The target is a PLAT domain-containing protein from Streptomyces.

Target sequence: MADNGSARLAAGAVTFVTANEDRDHDTGINISVRTPDGVEAASISVPFGQFKDGTTAGPYPLDVLTETTKDGLSNGTATVTIHPNGDDTWRFDMRLRLRFTDNTHLSVSAENIELNDDRNTTQISLGGPPN

Starting minibinder sequence: SLLRDYLRQAEGYSDEEAELYEQVMYLIYERRGRRLGLSEAEVREFLAENERPMLAELEEFFAWPRREQ

Predicted starting complex, target first:
Amino acid sequence: MADNGSARLAAGAVTFVTANEDRDHDTGINISVRTPDGVEAASISVPFGQFKDGTTAGPYPLDVLTETTKDGLSNGTATVTIHPNGDDTWRFDMRLRLRFTDNTHLSVSAENIELNDDRNTTQISLGGPPN
Amino acid sequence: SLLRDYLRQAEGYSDEEAELYEQVMYLIYERRGRRLGLSEAEVREFLAENERPMLAELEEFFAWPRREQ
């Protein structure tokens, strides 16, 4: 088996862990996974969520939108956008996992993300292989 | 439902957690059905028929630790 940046994106999922705060958060959230040249490989919109403090939400499956490869996603991004209901700040950890047709995975963890109605989006690097 | 039973029995969700997760997943799948151009009745039927494929899609990802680390 060639190892193997030509393997194609097959599936993905995302999990959120809300920090311990006083308030439940009721927000829509979008995750968009893109190659460095801007091709949207996968996305999910969660239309609402009661993201209670200290709890895990998900796993939520992504929709795979455009055929991409492991090499093509190298150094890509996951863009996280919220649609807050009011002026709440959401603090959370995110884990994103992508599976390729060769049954390998790309796993991304981002901790202590903070988003609100003033800063409602952030980008997280998917990283790349060391070479 | 099969999804709620799996969540409670295999993943340790409370009844409330399983119900909320199921509600969100059905909304996600409803959007998928409408993207395919299905009528409201066809979306409802699509959702009723897709619980097993939904669970199969997610079983890999439930091995991902999210609550028990």

Every structure and every effect on binding described here is computed rather than measured.

The first mutant, R31Y, is predicted to bind worse than its parent, the starting design. Arg31, on the binder's second helix, only grazes target Ser45, yet with tyrosine there the model finds no reliable binding pose. So slight a contact does not explain the loss, and arginine stays.

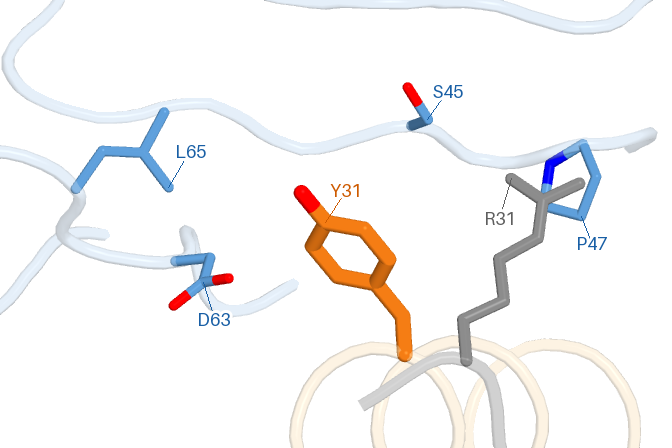
R31Y is shown near target Ser45, Pro47, Asp63 and Leu65, with the old side chain gray, the new one orange and target residues blue. In every panel, a dashed line is a polar contact in that particular model; some don't hold up in repeat predictions, and the text doesn't count them.

For V24E, the model indicates impaired binding. Val24, also on helix 2, rests against target Tyr60, whereas the mutant cannot be placed with confidence. A carboxylate is costly to strip of water and probably suits this aromatic surface poorly. Valine is retained.

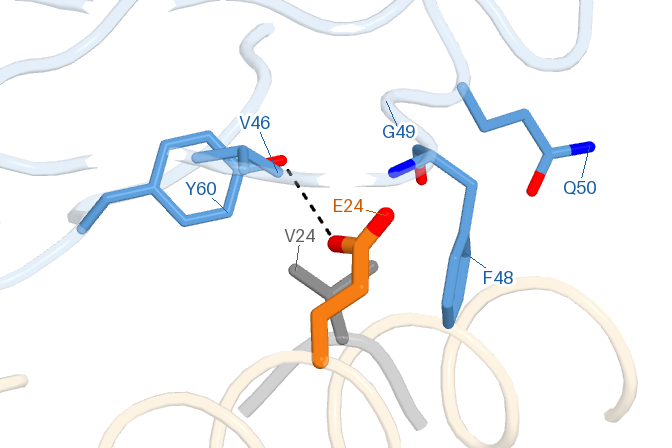
V24E is shown with target Val46, Phe48, Gly49, Gln50 and Tyr60.

Predicted binding after L58F is reduced. Leu58, on binder helix 3, lies just within reach of target Pro59, and the mutant has no dependable pose. The larger ring may be hard to accommodate, though the contacts do not establish this. The parent stands.

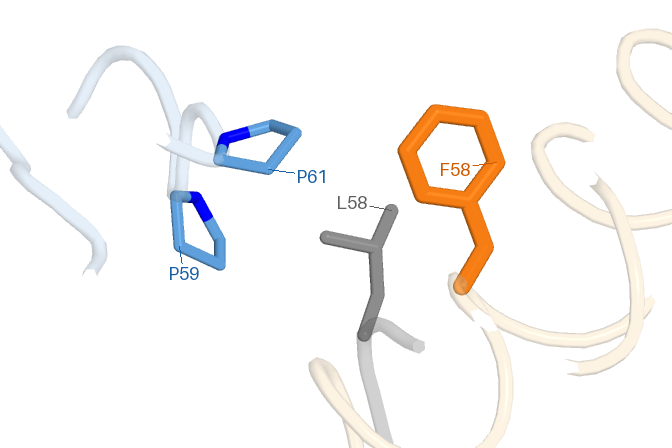
L58F is shown with target Pro59 and Pro61.

As a result of Y21A, predicted affinity falls. Tyr21 of binder helix 2 lies against target Gly58, Pro59 and Tyr60 and hydrogen-bonds to the Pro59 backbone. A methyl group can neither cover that loop nor supply the bond, which may be why no convincing complex emerges. The substitution is dropped.

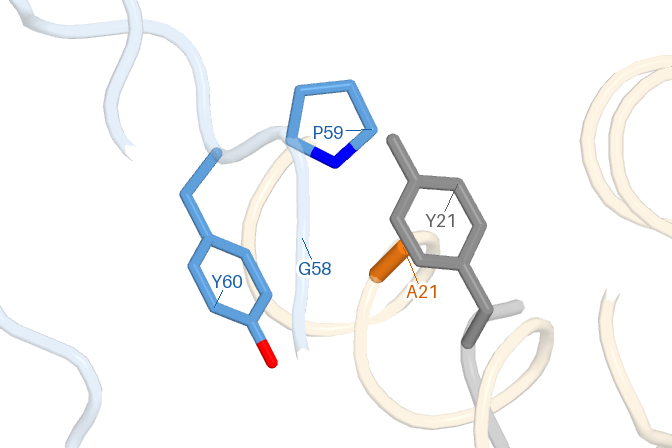
Y21A is shown with target Gly58, Pro59 and Tyr60.

The triple mutant Y13L, R32I, E60D is computed to be worse than the parent and is set aside. In the parent, loop residue Tyr13 hydrogen-bonds to the backbone of target Gly58, and Arg32 on helix 2 touches target Pro61 and forms a salt bridge with Asp63. Binder Glu60, on helix 3, pairs with target Arg99 and hydrogen-bonds to His105. Two polar groups are removed and one side chain is shortened, but the new pose is uncertain and the blame cannot be divided.

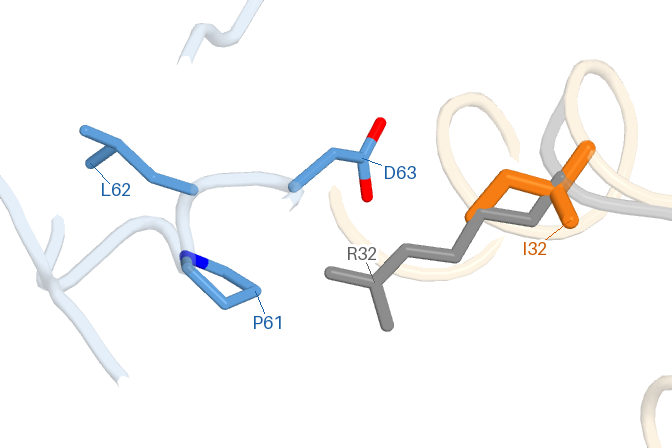
R32I is shown on the parent's pose, with target Pro61, Leu62 and Asp63.

For R32E alone, the model indicates severely impaired binding, with no trustworthy pose. The binder's positive partner for target Asp63 becomes negative, so an attraction presumably turns into repulsion. Arg32 is kept.

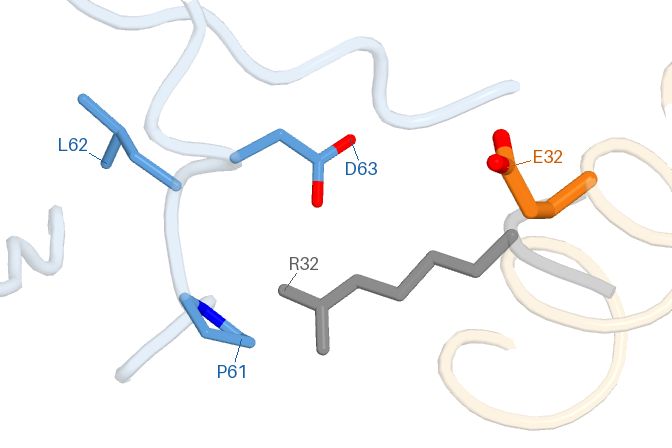
R32E is shown on the parent's pose, with target Pro61, Leu62 and Asp63.

Binding after V24M with R32E is predicted to be greatly reduced. Methionine preserves the nonpolar character of the side chain facing target Tyr60, but the charge facing target Asp63 is again reversed and the complex is again ill defined. Since R32E causes a large loss by itself, little can be learned about Met24. Neither is adopted.

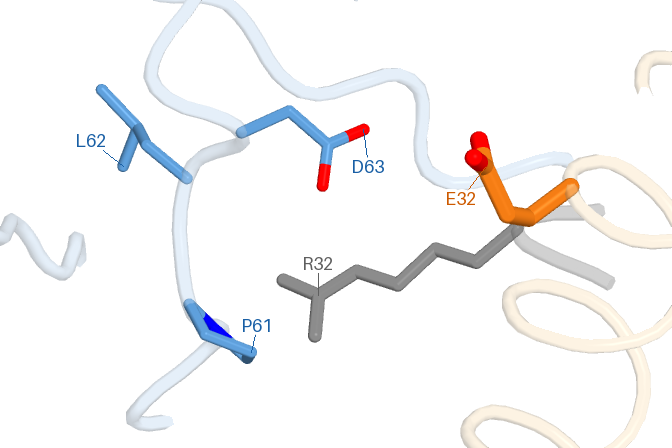
R32E of the double mutant is laid onto the parent's pose, with target Pro61, Leu62 and Asp63.

As a result of L20M and Y21Q, both on helix 2, predicted affinity rises greatly. Binder Leu20 only brushes target Gln50, whereas Met20 lies against target Phe51. Binder Gln21 hydrogen-bonds to the backbones of both target Gly58 and Pro59 while staying in contact with Tyr60. Its amide can donate and accept hydrogen bonds, which plausibly suits an exposed loop backbone as alanine cannot.

The whole pose also shifts. Binder Val24 reaches target Val46, binder Arg31 bonds to the backbone of target Ser45, and binder Phe61 meets target Pro61, while contacts with target His105, Gly12 and Arg95 are given up. Neither substitution can be credited alone, and the double mutant becomes the parent.

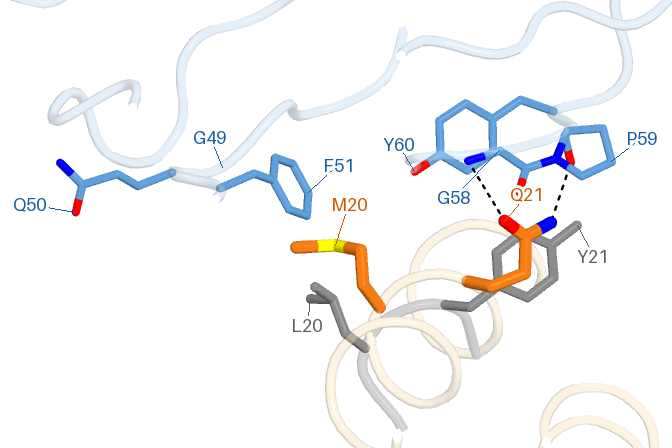
Y21Q and L20M are shown with target Gln50, Phe51, Gly58, Pro59 and Tyr60.

Against this new parent, R32F with F61L is predicted to be far worse and is discarded. Phenylalanine cannot reproduce the salt bridge from binder Arg32 to target Asp63. On helix 3, leucine replaces a ring that covers target Ala13, Pro59 and Pro61. Either change could contribute, and no credible pose is available to separate them.

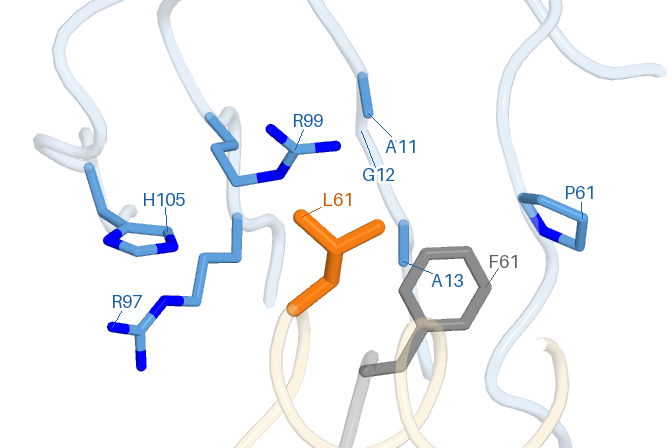
F61L is shown with target Ala11, Gly12, Ala13, Pro61 and Arg97.

For Q21L, M25I and F62D together, the model indicates strongly impaired binding and leaves the pose unresolved. Leucine lacks the amide that bonds to the backbone of target Gly58 and Pro59. Isoleucine puts a branched side chain where binder Met25 meets target Pro61, and aspartate puts a charge where binder Phe62 meets target Pro59. Each is a plausible liability along the same target loop, and none is carried forward.

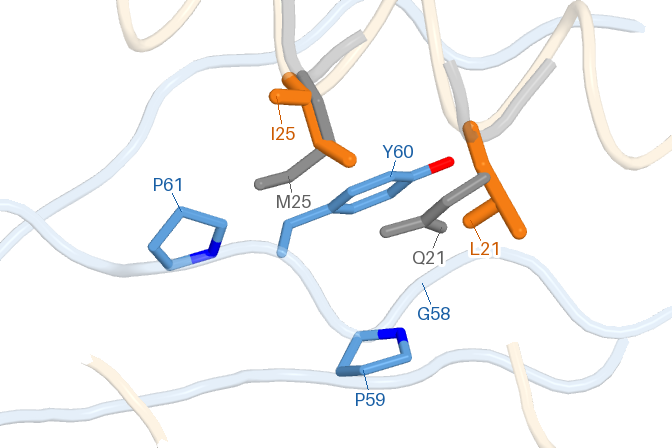
Q21L and M25I are laid onto the parent's pose, with target Gly58, Pro59, Tyr60 and Pro61.

Predicted binding after Q23R, E49G and E59Q is improved. Binder position 23 is on helix 2 and the other two are on helix 3. None holds a steady contact with the target before or after, so the contacts do not explain the gain. The binder does become less negative overall, which might matter at longer range. All three substitutions pass into the parent.

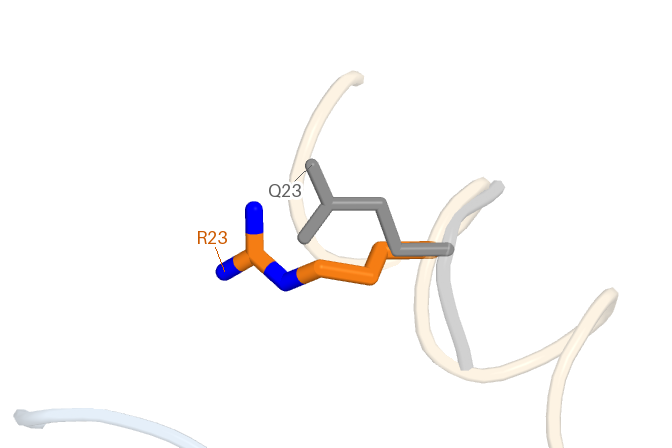
Q23R is shown with no target residue close enough to be drawn.

As a result of P65I, predicted affinity is gained. Pro65 of binder helix 3 touches target His105, while Ile65 instead meets target Pro59. Replacing proline restores a backbone NH and may let the helix settle more favorably. Binder Met20, Arg23 and Val24 gain contacts with target Tyr60, Pro47 and Ile44, respectively, although binder Tyr13, Glu17 and Gln21 each lose a hydrogen bond to the target backbone. The added packing may outweigh those bonds, and this mutant becomes the parent.

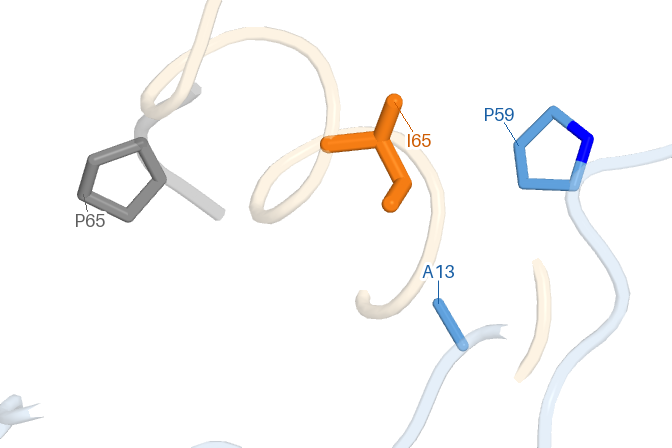
P65I is shown with target Ala13 and Pro59, the old binder laid onto the new pose.

The mutant R32K, F61L, E68H is computed to be about equivalent to the parent, which stays. Binder Lys32 preserves the salt bridge to target Asp63. Binder Leu61 still touches target Pro59 and Pro61 but no longer Ala13 or Tyr60, and His68 on helix 3 keeps contact with target His105 while losing glutamate's salt bridge to Arg97. The tolerance of Leu61 here suggests that R32F was the main liability in the earlier pairing, although the backgrounds differ.

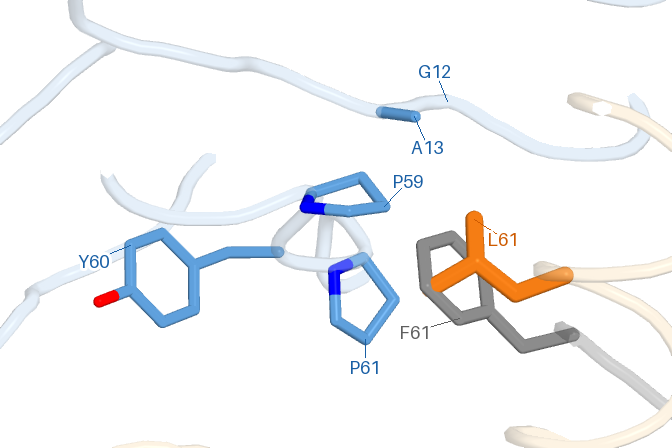
F61L is shown with target Gly12, Ala13, Pro59, Tyr60 and Pro61.

For E16H with R31V, the model indicates essentially unaltered binding. On helix 2, Glu16 forms a salt bridge with target Lys52, whereas His16 lies against target Gln50 and Lys52 and bonds to the Gln50 backbone. Binder Val31 loses arginine's hydrogen bond to target Ser45, and the bridge from binder Arg35 to target Asp63 also goes. Gains and losses may cancel, and the parent is retained.

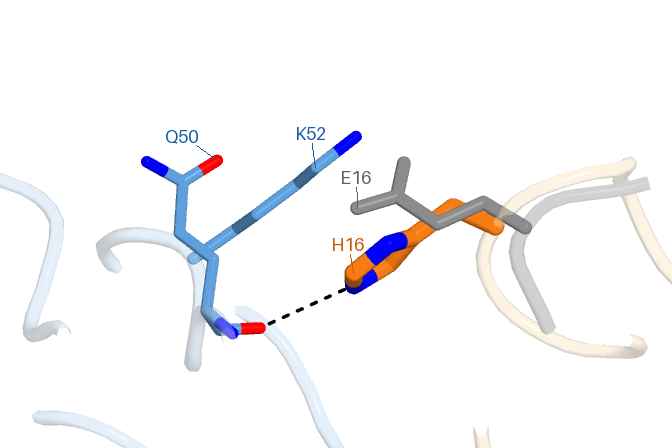
E16H is shown with target Gln50 and Lys52.

Binding after R32Y is predicted to drop sharply, and the binder can no longer be placed reliably. Tyrosine can donate a hydrogen bond but offers target Asp63 no positive charge. This single substitution suggests that losing the charge is damaging even without reversing it, consistent with the tolerance of lysine. Arg32 remains.

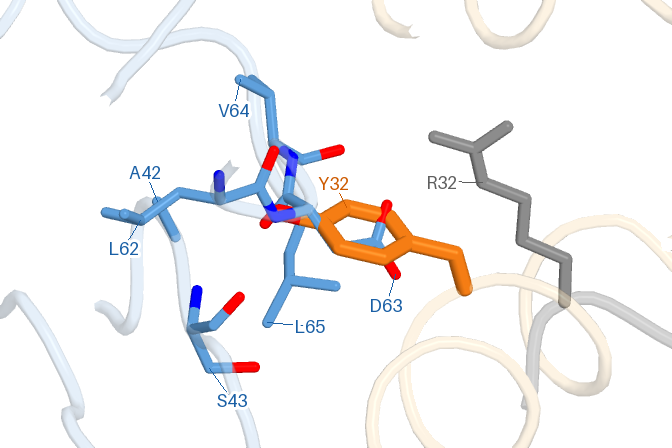
R32Y is laid onto the parent's pose, with target Ser43, Leu62, Asp63 and Leu65.

As a result of Y13F, predicted affinity increases. In this parent, Tyr13 of the binder loop has already lost its hydrogen bond and only skims target Gly58 and Pro59; Phe13 likewise just reaches Gly58. Elsewhere, binder Phe62 gains contact with target Pro59, and binder Glu68 ceases to rest on target Arg97. Shedding an unused hydroxyl may help, but the local contacts give no clear explanation. Phe13 is carried forward.

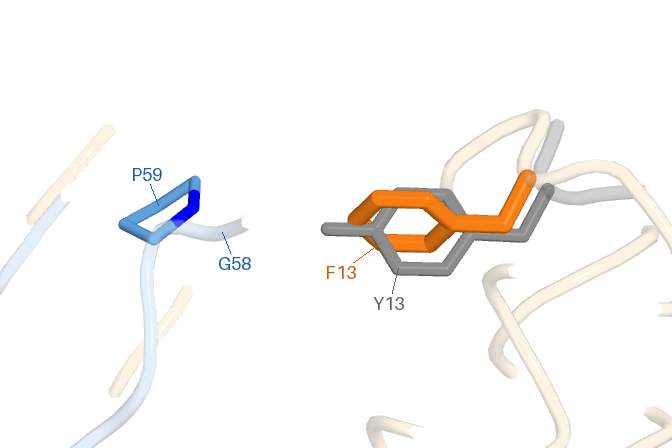
Y13F is shown with target Gly58 and Pro59.

Compared with that parent, R23L, F61I and W64S together are predicted to be far worse and are not kept. Binder Leu23 still touches target Pro47 but lacks arginine's bond to the Phe48 backbone. Binder Ile61 reaches target Ala11 and Pro61, giving up Ala13, Pro59 and Tyr60. On helix 3, Trp64 spans target Ala11, Gly12, Ala13, Arg97, Arg99 and His105, whereas Ser64 makes only a backbone hydrogen bond to Arg99. Losing the broad indole is a likely cause, though it is not tested alone.

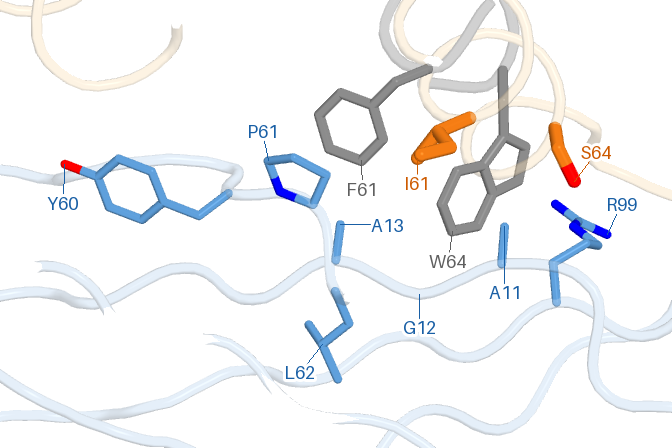
W64S and F61I are shown with target Ala11, Gly12, Ala13, Tyr60, Pro61 and Arg99.

For E68F, the model indicates about the same binding. Glu68, near the binder's C terminus, touches and hydrogen-bonds to target His105. Phe68 also rests on His105 and bonds through its backbone to target Arg97, while a close approach between binder Arg67 and target Arg99, both positive, disappears. The position seems permissive, and the parent stands.

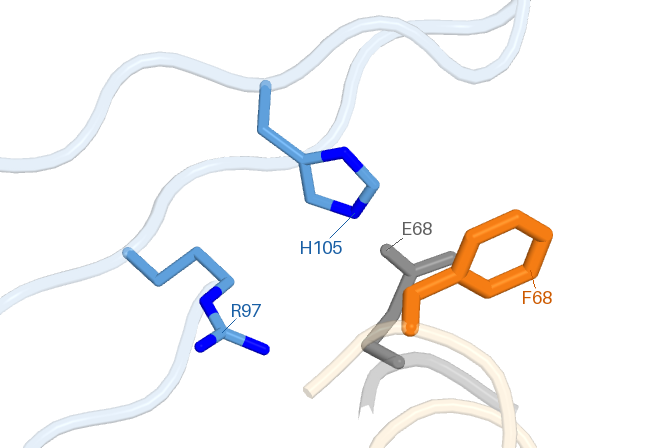
E68F is shown with target Arg97 and His105.

The best design overall carries Y13F, L20M, Y21Q, Q23R, E49G, E59Q and P65I. It is predicted to bind far better than the starting design, and its interface is modelled with confidence.

Final sequence: SLLRDYLRQAEGFSDEEAEMQERVMYLIYERRGRRLGLSEAEVREFLAGNERPMLAELQEFFAWIRREQ

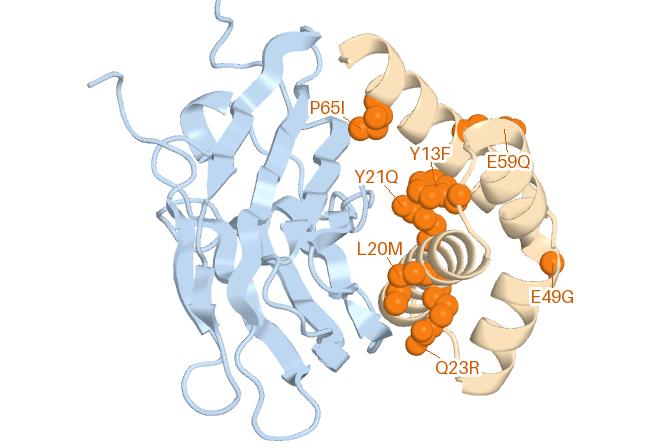
The final complex is shown with the target pale blue, the binder pale orange and the side chains that differ from the start as orange spheres.

The predictions favor a binder that lays two helices around the target's Gly58 to Asp63 loop. The clearest preference is for a positive side chain at binder position 32, opposite target Asp63: arginine serves, lysine appears tolerated, and Arg35 adds a second salt bridge. Along the same helix, nonpolar Met20, Val24, Leu27 and Ile28 cover target Ile44 to Pro47 and Tyr60. Binder position 21 does best with a side chain able to hydrogen-bond to the backbone of target Pro59, as glutamine does. Binder Glu16, Arg23 and Arg31 add polar contacts, though Glu16 and Arg31 can be replaced together at little predicted cost.

On helix 3, the predictions favor large hydrophobic side chains. Binder Phe61, Phe62 and Ile65 gather around target Pro59, and binder Trp64 spreads from target Ala11 through Ala13 across to Arg97, Arg99 and His105. Binder position 68 accepts varied chemistry, isoleucine is preferred to proline at 65, and phenylalanine is preferred at loop position 13 once tyrosine's hydrogen bond is gone.

The changes to avoid in the binder are an acidic or uncharged residue at 32, glutamate at 24, alanine at 21, tyrosine at 31 and phenylalanine at 58. Leucine at 21, aspartate at 62 and serine at 64 are also suspect, although their predicted losses come only in combination with other substitutions.